An acidic surface interrupted by exposed rings poses two problems for a binder: it has to cover the nonpolar patches, and it has to do so without stranding the carboxylates beside them. The site on this Knr4/Smi1-like domain-containing protein was such a surface, with aspartates and glutamates set among prolines, tyrosines and a tryptophan.

Target sequence: MLSTKVIEHCRMNGWWHEDVPAEYEEALRKLGMDLNSDFAQFYLHAEDGPTFYSRHQELYQICWVIENTVYLEDMNVAQLTLGLPEAYIPLDSFEGEGGFFYNRQTGEVVLVELGESIERFLNGESKPQWADFNAFLEWYFELAEVTTL

Starting design, a 92-residue minibinder: LTWRERETIAFMEGVQEYVGAYYGRLAEEAYGSFLRFFRTGEMSPRWREQLERILAAAKILTARAKAAGDENRASQLRKVIQMSEALLRKYQ

All the structures and outcomes described here were computed, and none was measured in an experiment.

The binder met the target with two helices. From helix 1, Trp3, Arg6 and Glu7 faced the region around the target's Asp19, Pro21 and Glu47. Helix 4, from Ser75 to Lys90, ran past the target's Tyr53, Glu58, Asp48, Pro50, Trp64 and Asn68. Each trial altered the parent sequence, meaning the best design up to that point, and was judged against it.

## Trial 1: S75E

S75E ranked far below the starting design. Ser75, on binder helix 4, had rested against the target's Tyr53 and hydrogen-bonded to Glu58. The variant could not be placed reliably, so its contacts were unknown, but a new carboxylate so near Glu58 would plausibly be repelled.

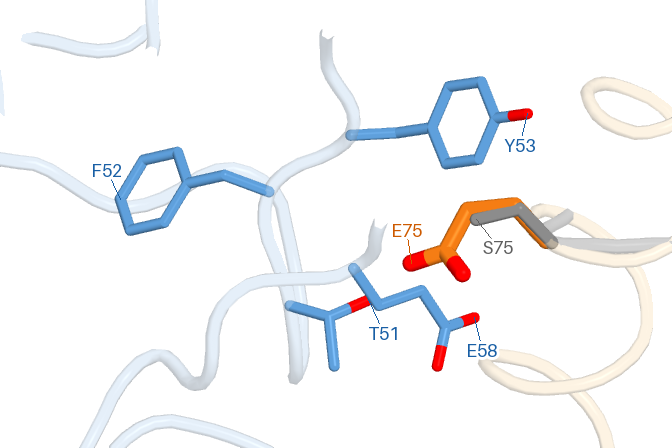
S75E laid onto the parent's pose, with the old side chain gray, the new one orange, and target Thr51, Phe52, Tyr53 and Glu58 blue. Each close-up shows one of several predicted models, with close polar atoms joined by dashes; the description keeps to bonds found in a majority of the models.

## Trial 2: W3I

The calculation strongly disfavored W3I. On binder helix 1, Trp3 had lain against the target's Pro21, Tyr24 and Glu47, also hydrogen-bonding to that glutamate. No dependable pose emerged for the variant. Isoleucine is smaller and has no side-chain donor, so it probably sacrificed both reach and polar contact.

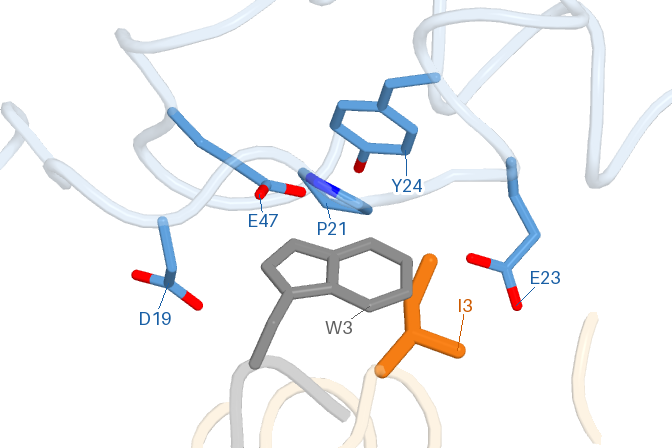
W3I superimposed on the parent's pose, near target Pro21, Tyr24 and Glu47.

## Trial 3: E7N + A86L

Together, E7N + A86L underperformed the parent sequence in silico. The binder's Glu7 had hydrogen-bonded to target Trp64 while sitting near the like charge of Glu47, and its Ala86 had nestled against Trp64 and Asn68. Leucine may have been too bulky there, but with two changes and an uncertain structure, neither could be blamed alone.

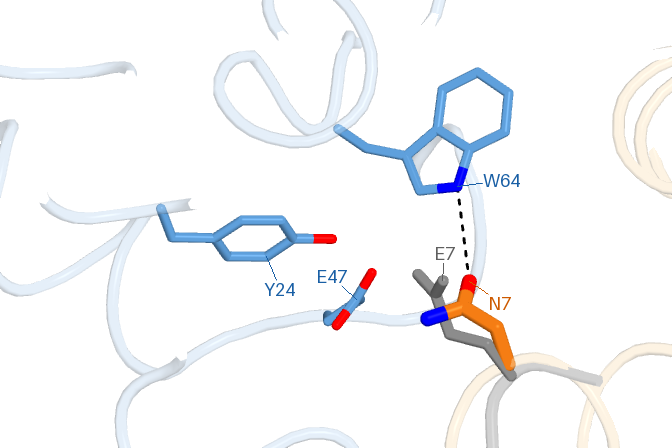
The E7N change beside target Tyr24, Glu47 and Trp64.

## Trial 4: W3V

W3V scored below the parent sequence, and its placement on the target was unresolved. Like isoleucine, valine is branched and nonpolar, with no means of replacing the hydrogen bond from Trp3 to target Glu47. The contacts did not explain why the smaller residue suffered less.

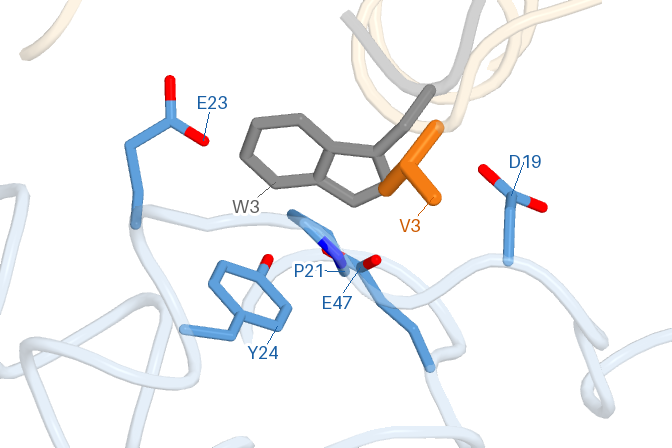
W3V among target Asp19, Pro21, Glu23, Tyr24 and Glu47.

## Trial 5: M83W

Predicted binding was essentially unchanged by M83W, and the parent sequence kept its methionine. Either side chain on helix 4 covered the target's Pro50 and Trp64. Elsewhere, binder Glu7 switched its hydrogen bond from Trp64 to the Gly49 backbone, and binder Ser75 lost its bond to Glu58. The larger ring seemed to fit without offering a net benefit.

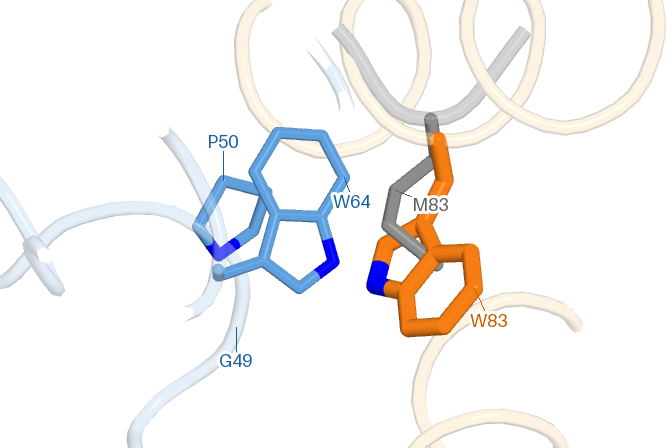
M83W next to target Gly49, Pro50 and Trp64.

## Trial 6: A86N

With A86N, the design fell far down the ranking. The methyl group of binder Ala86 had touched the target's Trp64 and Asn68, and the variant yielded no trustworthy complex to compare. A tight fit is one reading, since the other larger residue tried here, leucine, had also been part of a disfavored variant.

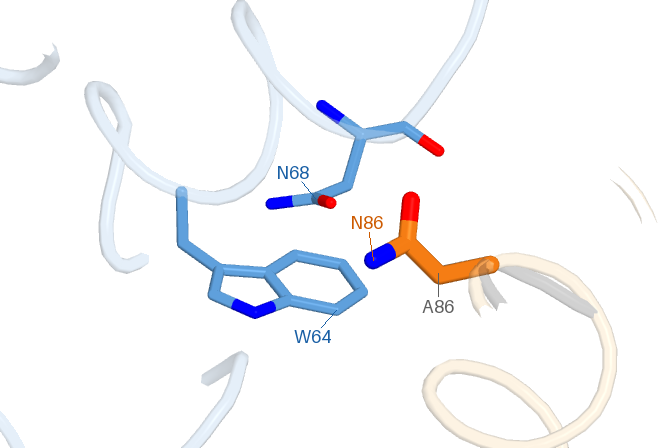
A86N overlaid on the parent's pose, with target Trp64 and Asn68.

## Trial 7: R6N + R78W

Predicted binding was weaker for R6N + R78W. Both binder arginines had formed salt bridges, Arg6 with target Asp19 and Arg78 with target Glu58. The new contacts were uncertain, but neither neutral replacement could form an ion pair. Losing positive charge against an acidic surface was a likely cause, although the two changes could not be separated.

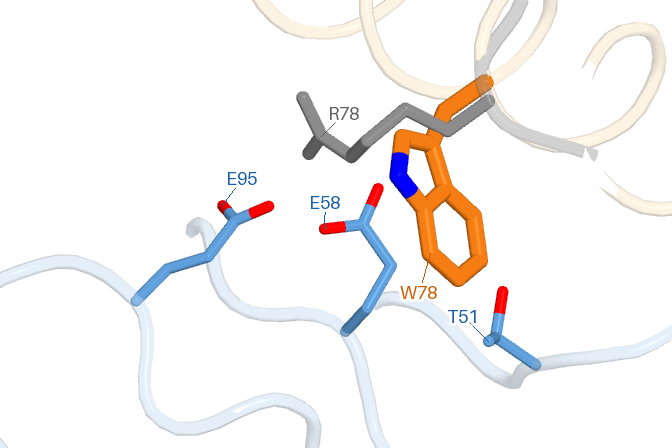
The R78W change near target Thr51, Glu58 and Glu95.

## Trial 8: W3R

W3R outperformed the starting design in silico by a wide margin and became the parent sequence. Arg3 preserved tryptophan's packing against the target's Pro21, Tyr24 and Glu47 and extended it to His17. It also formed a salt bridge with Glu47, hydrogen-bonded to the backbones of Asp19 and Leu44, and engaged Asp19 through its own backbone. Nearby, binder Arg6 gained a bond to His17, while binder Glu7 traded Trp64 for the Gly49 backbone.

Arginine probably suited this spot because it served both kinds of chemistry, with an aliphatic stem for packing and a charged, donor-rich tip for the surrounding oxygens.

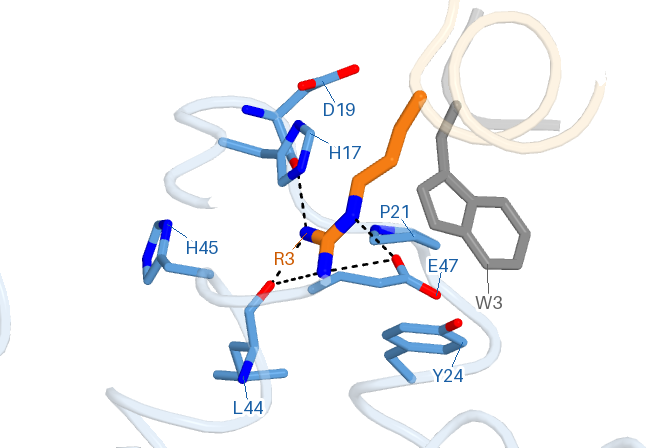
W3R surrounded by target His17, Asp19, Pro21, Tyr24, Leu44 and Glu47.

## Trial 9: S75H

S75H ranked higher than the new parent sequence and was carried forward with Arg3. Like serine, the binder's His75 touched target Tyr53 and hydrogen-bonded to Glu58, but its ring also packed against Thr51 and Glu58. Histidine apparently filled more space while remaining a hydrogen-bond donor, a role that charged glutamate could not have played.

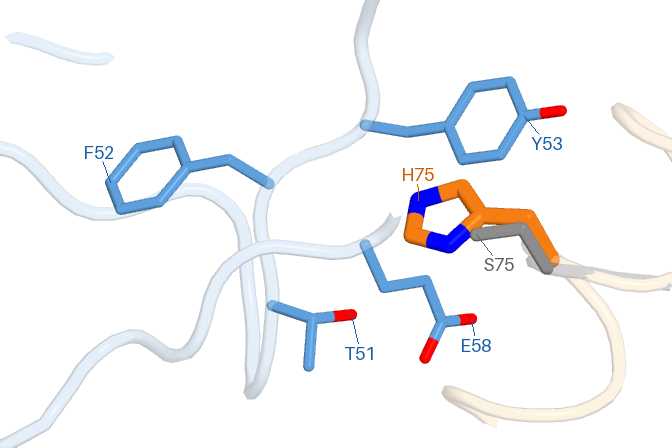
S75H facing target Thr51, Phe52, Tyr53 and Glu58.

## Trial 10: R3G

Predicted binding became much weaker with R3G. Only the hydrogen bond from the binder's backbone to target Asp19 survived. Gone were the Glu47 salt bridge, the bonds to the target's backbone and the packing against His17, Pro21 and Tyr24, which suggested that the side chain did most of the work. Glycine may also have loosened the start of helix 1.

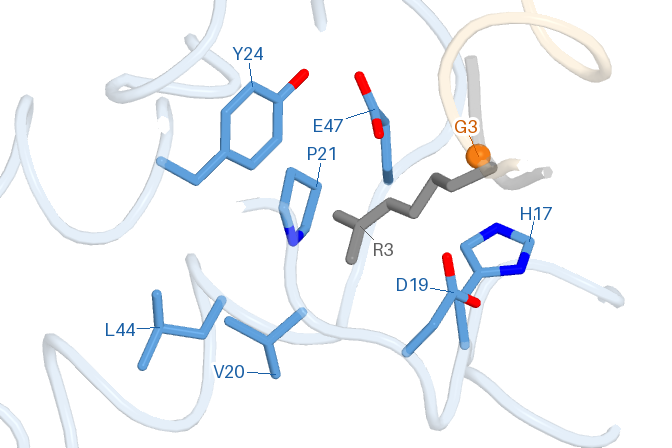
R3G with target His17, Asp19, Pro21, Tyr24, Leu44 and Glu47.

## Trial 11: H75S + Q82N

The pair H75S + Q82N was disfavored by the calculation. Back at serine, binder position 75 kept its Tyr53 contact and Glu58 hydrogen bond but no longer packed against Thr51 or Glu58. Binder Asn82 met target Pro50 and Trp64, as glutamine had. Given trial 9, the reversion probably contributed, while the effect of the shorter amide remained unclear.

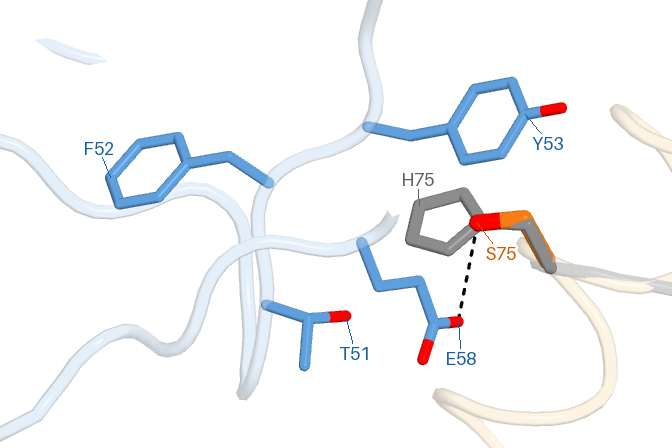
The H75S change beside target Thr51, Tyr53 and Glu58.

## Trial 12: K79V

K79V ranked lower than the parent sequence. Lys79, on binder helix 4, had held target Asp48 through a salt bridge and a hydrogen bond to its backbone, while leaning on Pro50. Valine retained only the proline contact, so packing alone seemed insufficient. Helix 1 contacts shifted too: Arg6 lost its bond to target His17, and Glu7 exchanged Glu47 packing and its Gly49 bond for a bond to Trp64.

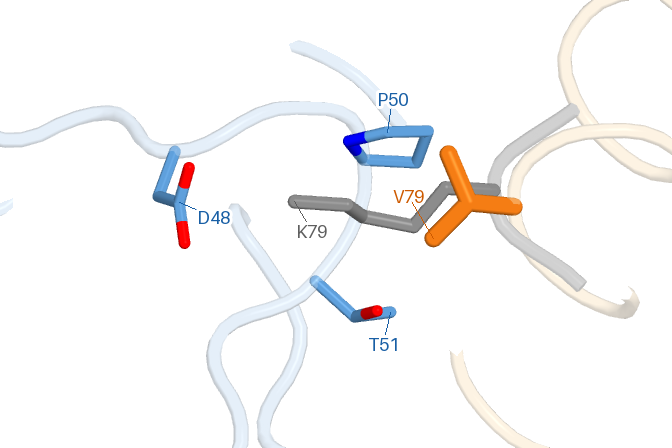
K79V near target Asp48, Pro50 and Thr51.

## Trial 13: R3H + A86Q

R3H + A86Q scored far below the parent sequence. The binder's His3 lay against target Pro21 and Tyr24 and hydrogen-bonded to Tyr24 and Glu47, but lacked arginine's salt bridge and backbone bonds. Binder Gln86 kept alanine's neighbors and added a hydrogen bond to Asn68. The visible losses pointed toward the shorter, mostly neutral histidine, though a cost from enlarging position 86 could not be excluded.

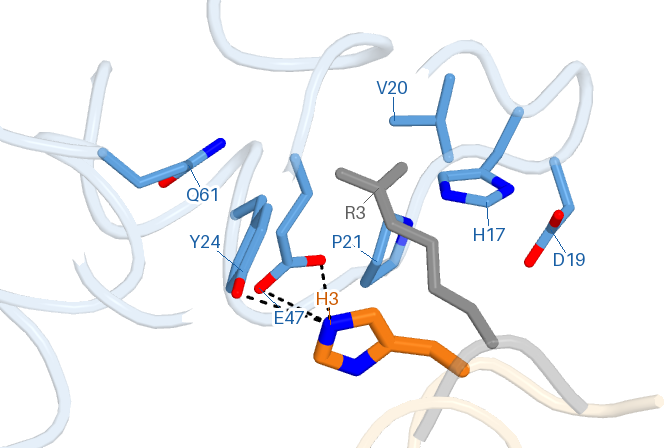
The R3H change among target His17, Asp19, Pro21, Tyr24 and Glu47.

## Trial 14: E71A + K79R

In silico, E71A + K79R underperformed. Glu71, on binder helix 4, had hydrogen-bonded to target Tyr53 and His56, which alanine hardly reached. Binder Arg79 maintained lysine's interactions and added packing against Asp48, while binder His75 lost touch with Thr51. Either the shortened side chain at 71 or the bulkier charged group at 79 could have been responsible.

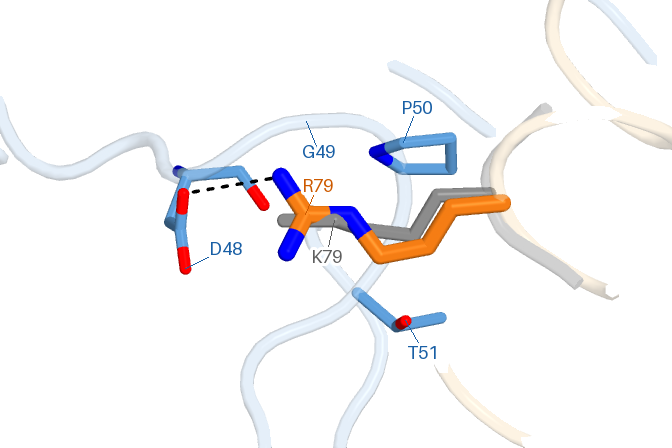
The K79R change alongside target Asp48, Gly49, Pro50 and Thr51.

## Trial 15: K79W

K79W was heavily disfavored by the calculation. The indole settled against target Gly49 and Pro50, giving up the salt bridge and backbone bond to Asp48. Binder Glu7 rearranged as it had with K79V, and a new salt bridge from binder Arg78 to Glu95 did not compensate. Both neutral replacements thus implied that Asp48 needed a positive partner, and tryptophan's bulk may have added to the cost.

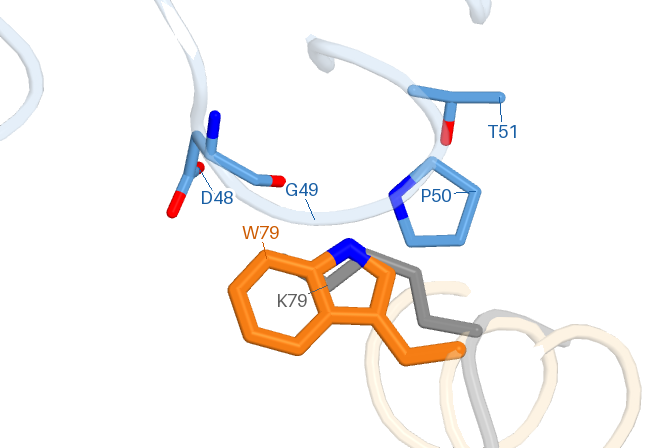
K79W with target Asp48, Gly49, Pro50 and Thr51.

## Trial 16: E7N + Q82M

Predicted binding was stronger with E7N + Q82M, and both changes entered the parent sequence. Binder Asn7 gave up the bond to the Gly49 backbone but hydrogen-bonded to target Glu47, where two negative charges had been close. Binder Met82 added Thr51 to glutamine's contacts with Pro50 and Trp64. Elsewhere in the binder, Lys79 gained packing against Asp48, while Arg3 lost it against Tyr24 and His75 against Glu58.

Relieved repulsion and better nonpolar coverage were both plausible, but neither change was tested alone. E7N had also appeared in the lower-ranked variant of trial 3, with a different partner and parent.

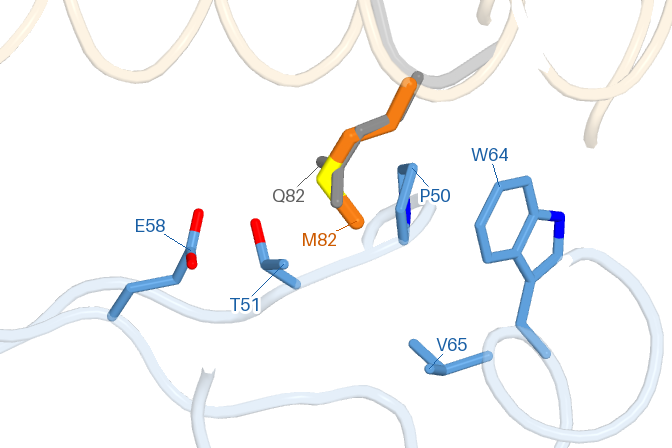
The Q82M change near target Pro50, Thr51 and Trp64.

## Trial 17: E71V

E71V ranked about level with the parent sequence and was not adopted. The binder's Val71 stayed against target His56 but lost glutamate's hydrogen bonds to Tyr53 and His56. Those bonds apparently added little, perhaps because water could satisfy the same groups, and their loss alone was unlikely to explain trial 14.

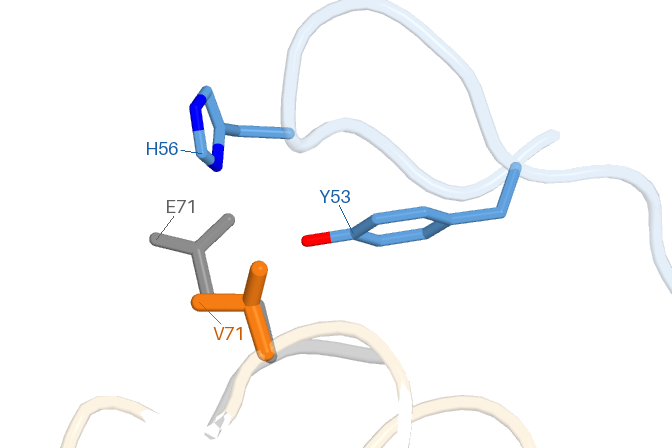
E71V beside target Tyr53 and His56.

## Trial 18: L1M

L1M made no appreciable difference to the calculation, so leucine stayed. Neither residue, in the loop at the binder's N terminus, kept a consistent contact with the target. Binder Arg3 picked up a salt bridge to target Asp19 without moving the ranking.

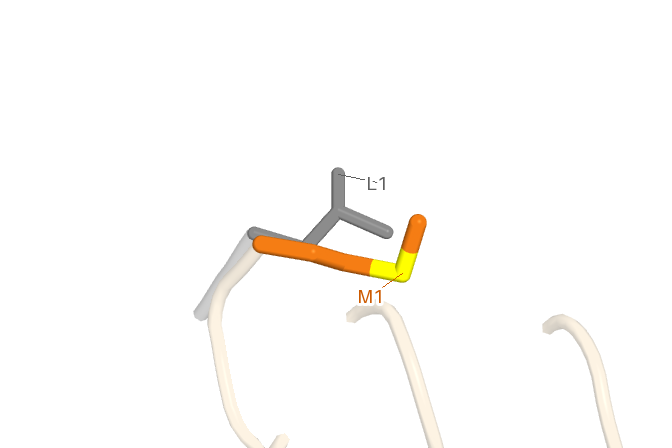
L1M, with no target residue close enough to be drawn.

## What the predictions favored

The best design overall came from trial 16. It carried W3R + E7N + S75H + Q82M, ranked far above the start and had a confidently predicted interface.

Final sequence: LTRRERNTIAFMEGVQEYVGAYYGRLAEEAYGSFLRFFRTGEMSPRWREQLERILAAAKILTARAKAAGDENRAHQLRKVIMMSEALLRKYQ

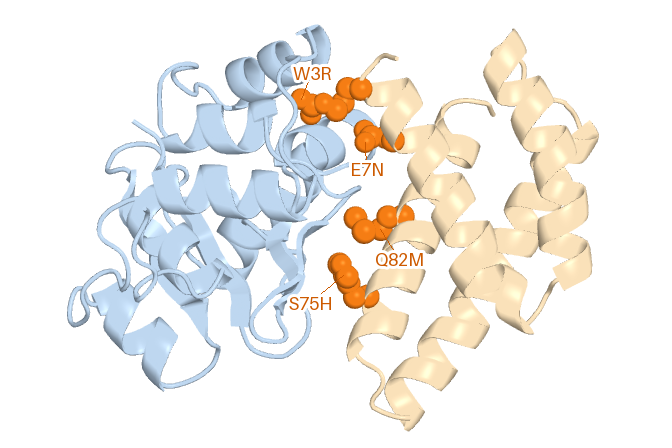
The whole final complex, with the target pale blue, the binder pale orange and side chains that differ from the start as orange spheres.

The predictions favored long, positive side chains facing the target's carboxylates. The clearest cases were binder Arg3, which combined packing and backbone hydrogen bonds with a salt bridge to Glu47, and binder Lys79 at Asp48. The binder's Arg4, Arg6 and Arg78 continued the pattern at Glu23, Asp19 and the Glu58 and Glu95 pair, respectively, though none was tested alone.

Between those charges, the preferred binder laid His75 against Thr51 and Tyr53, covered Pro50 and Trp64 with Met82 and Met83, and kept a small Ala86 by Trp64 and Asn68. Neutral Asn7 beside Glu47 was favored jointly with Met82. Binder positions 1, 71 and 83 each tolerated the one substitution tried alone.

The calculations argued against small or purely aliphatic residues at binder position 3, uncharged hydrophobic ones at 79, an acid at 75, and asparagine or possibly any larger residue at 86. On this target, they favored covering the exposed rings while giving the neighboring carboxylates a positive charge or a hydrogen-bond donor.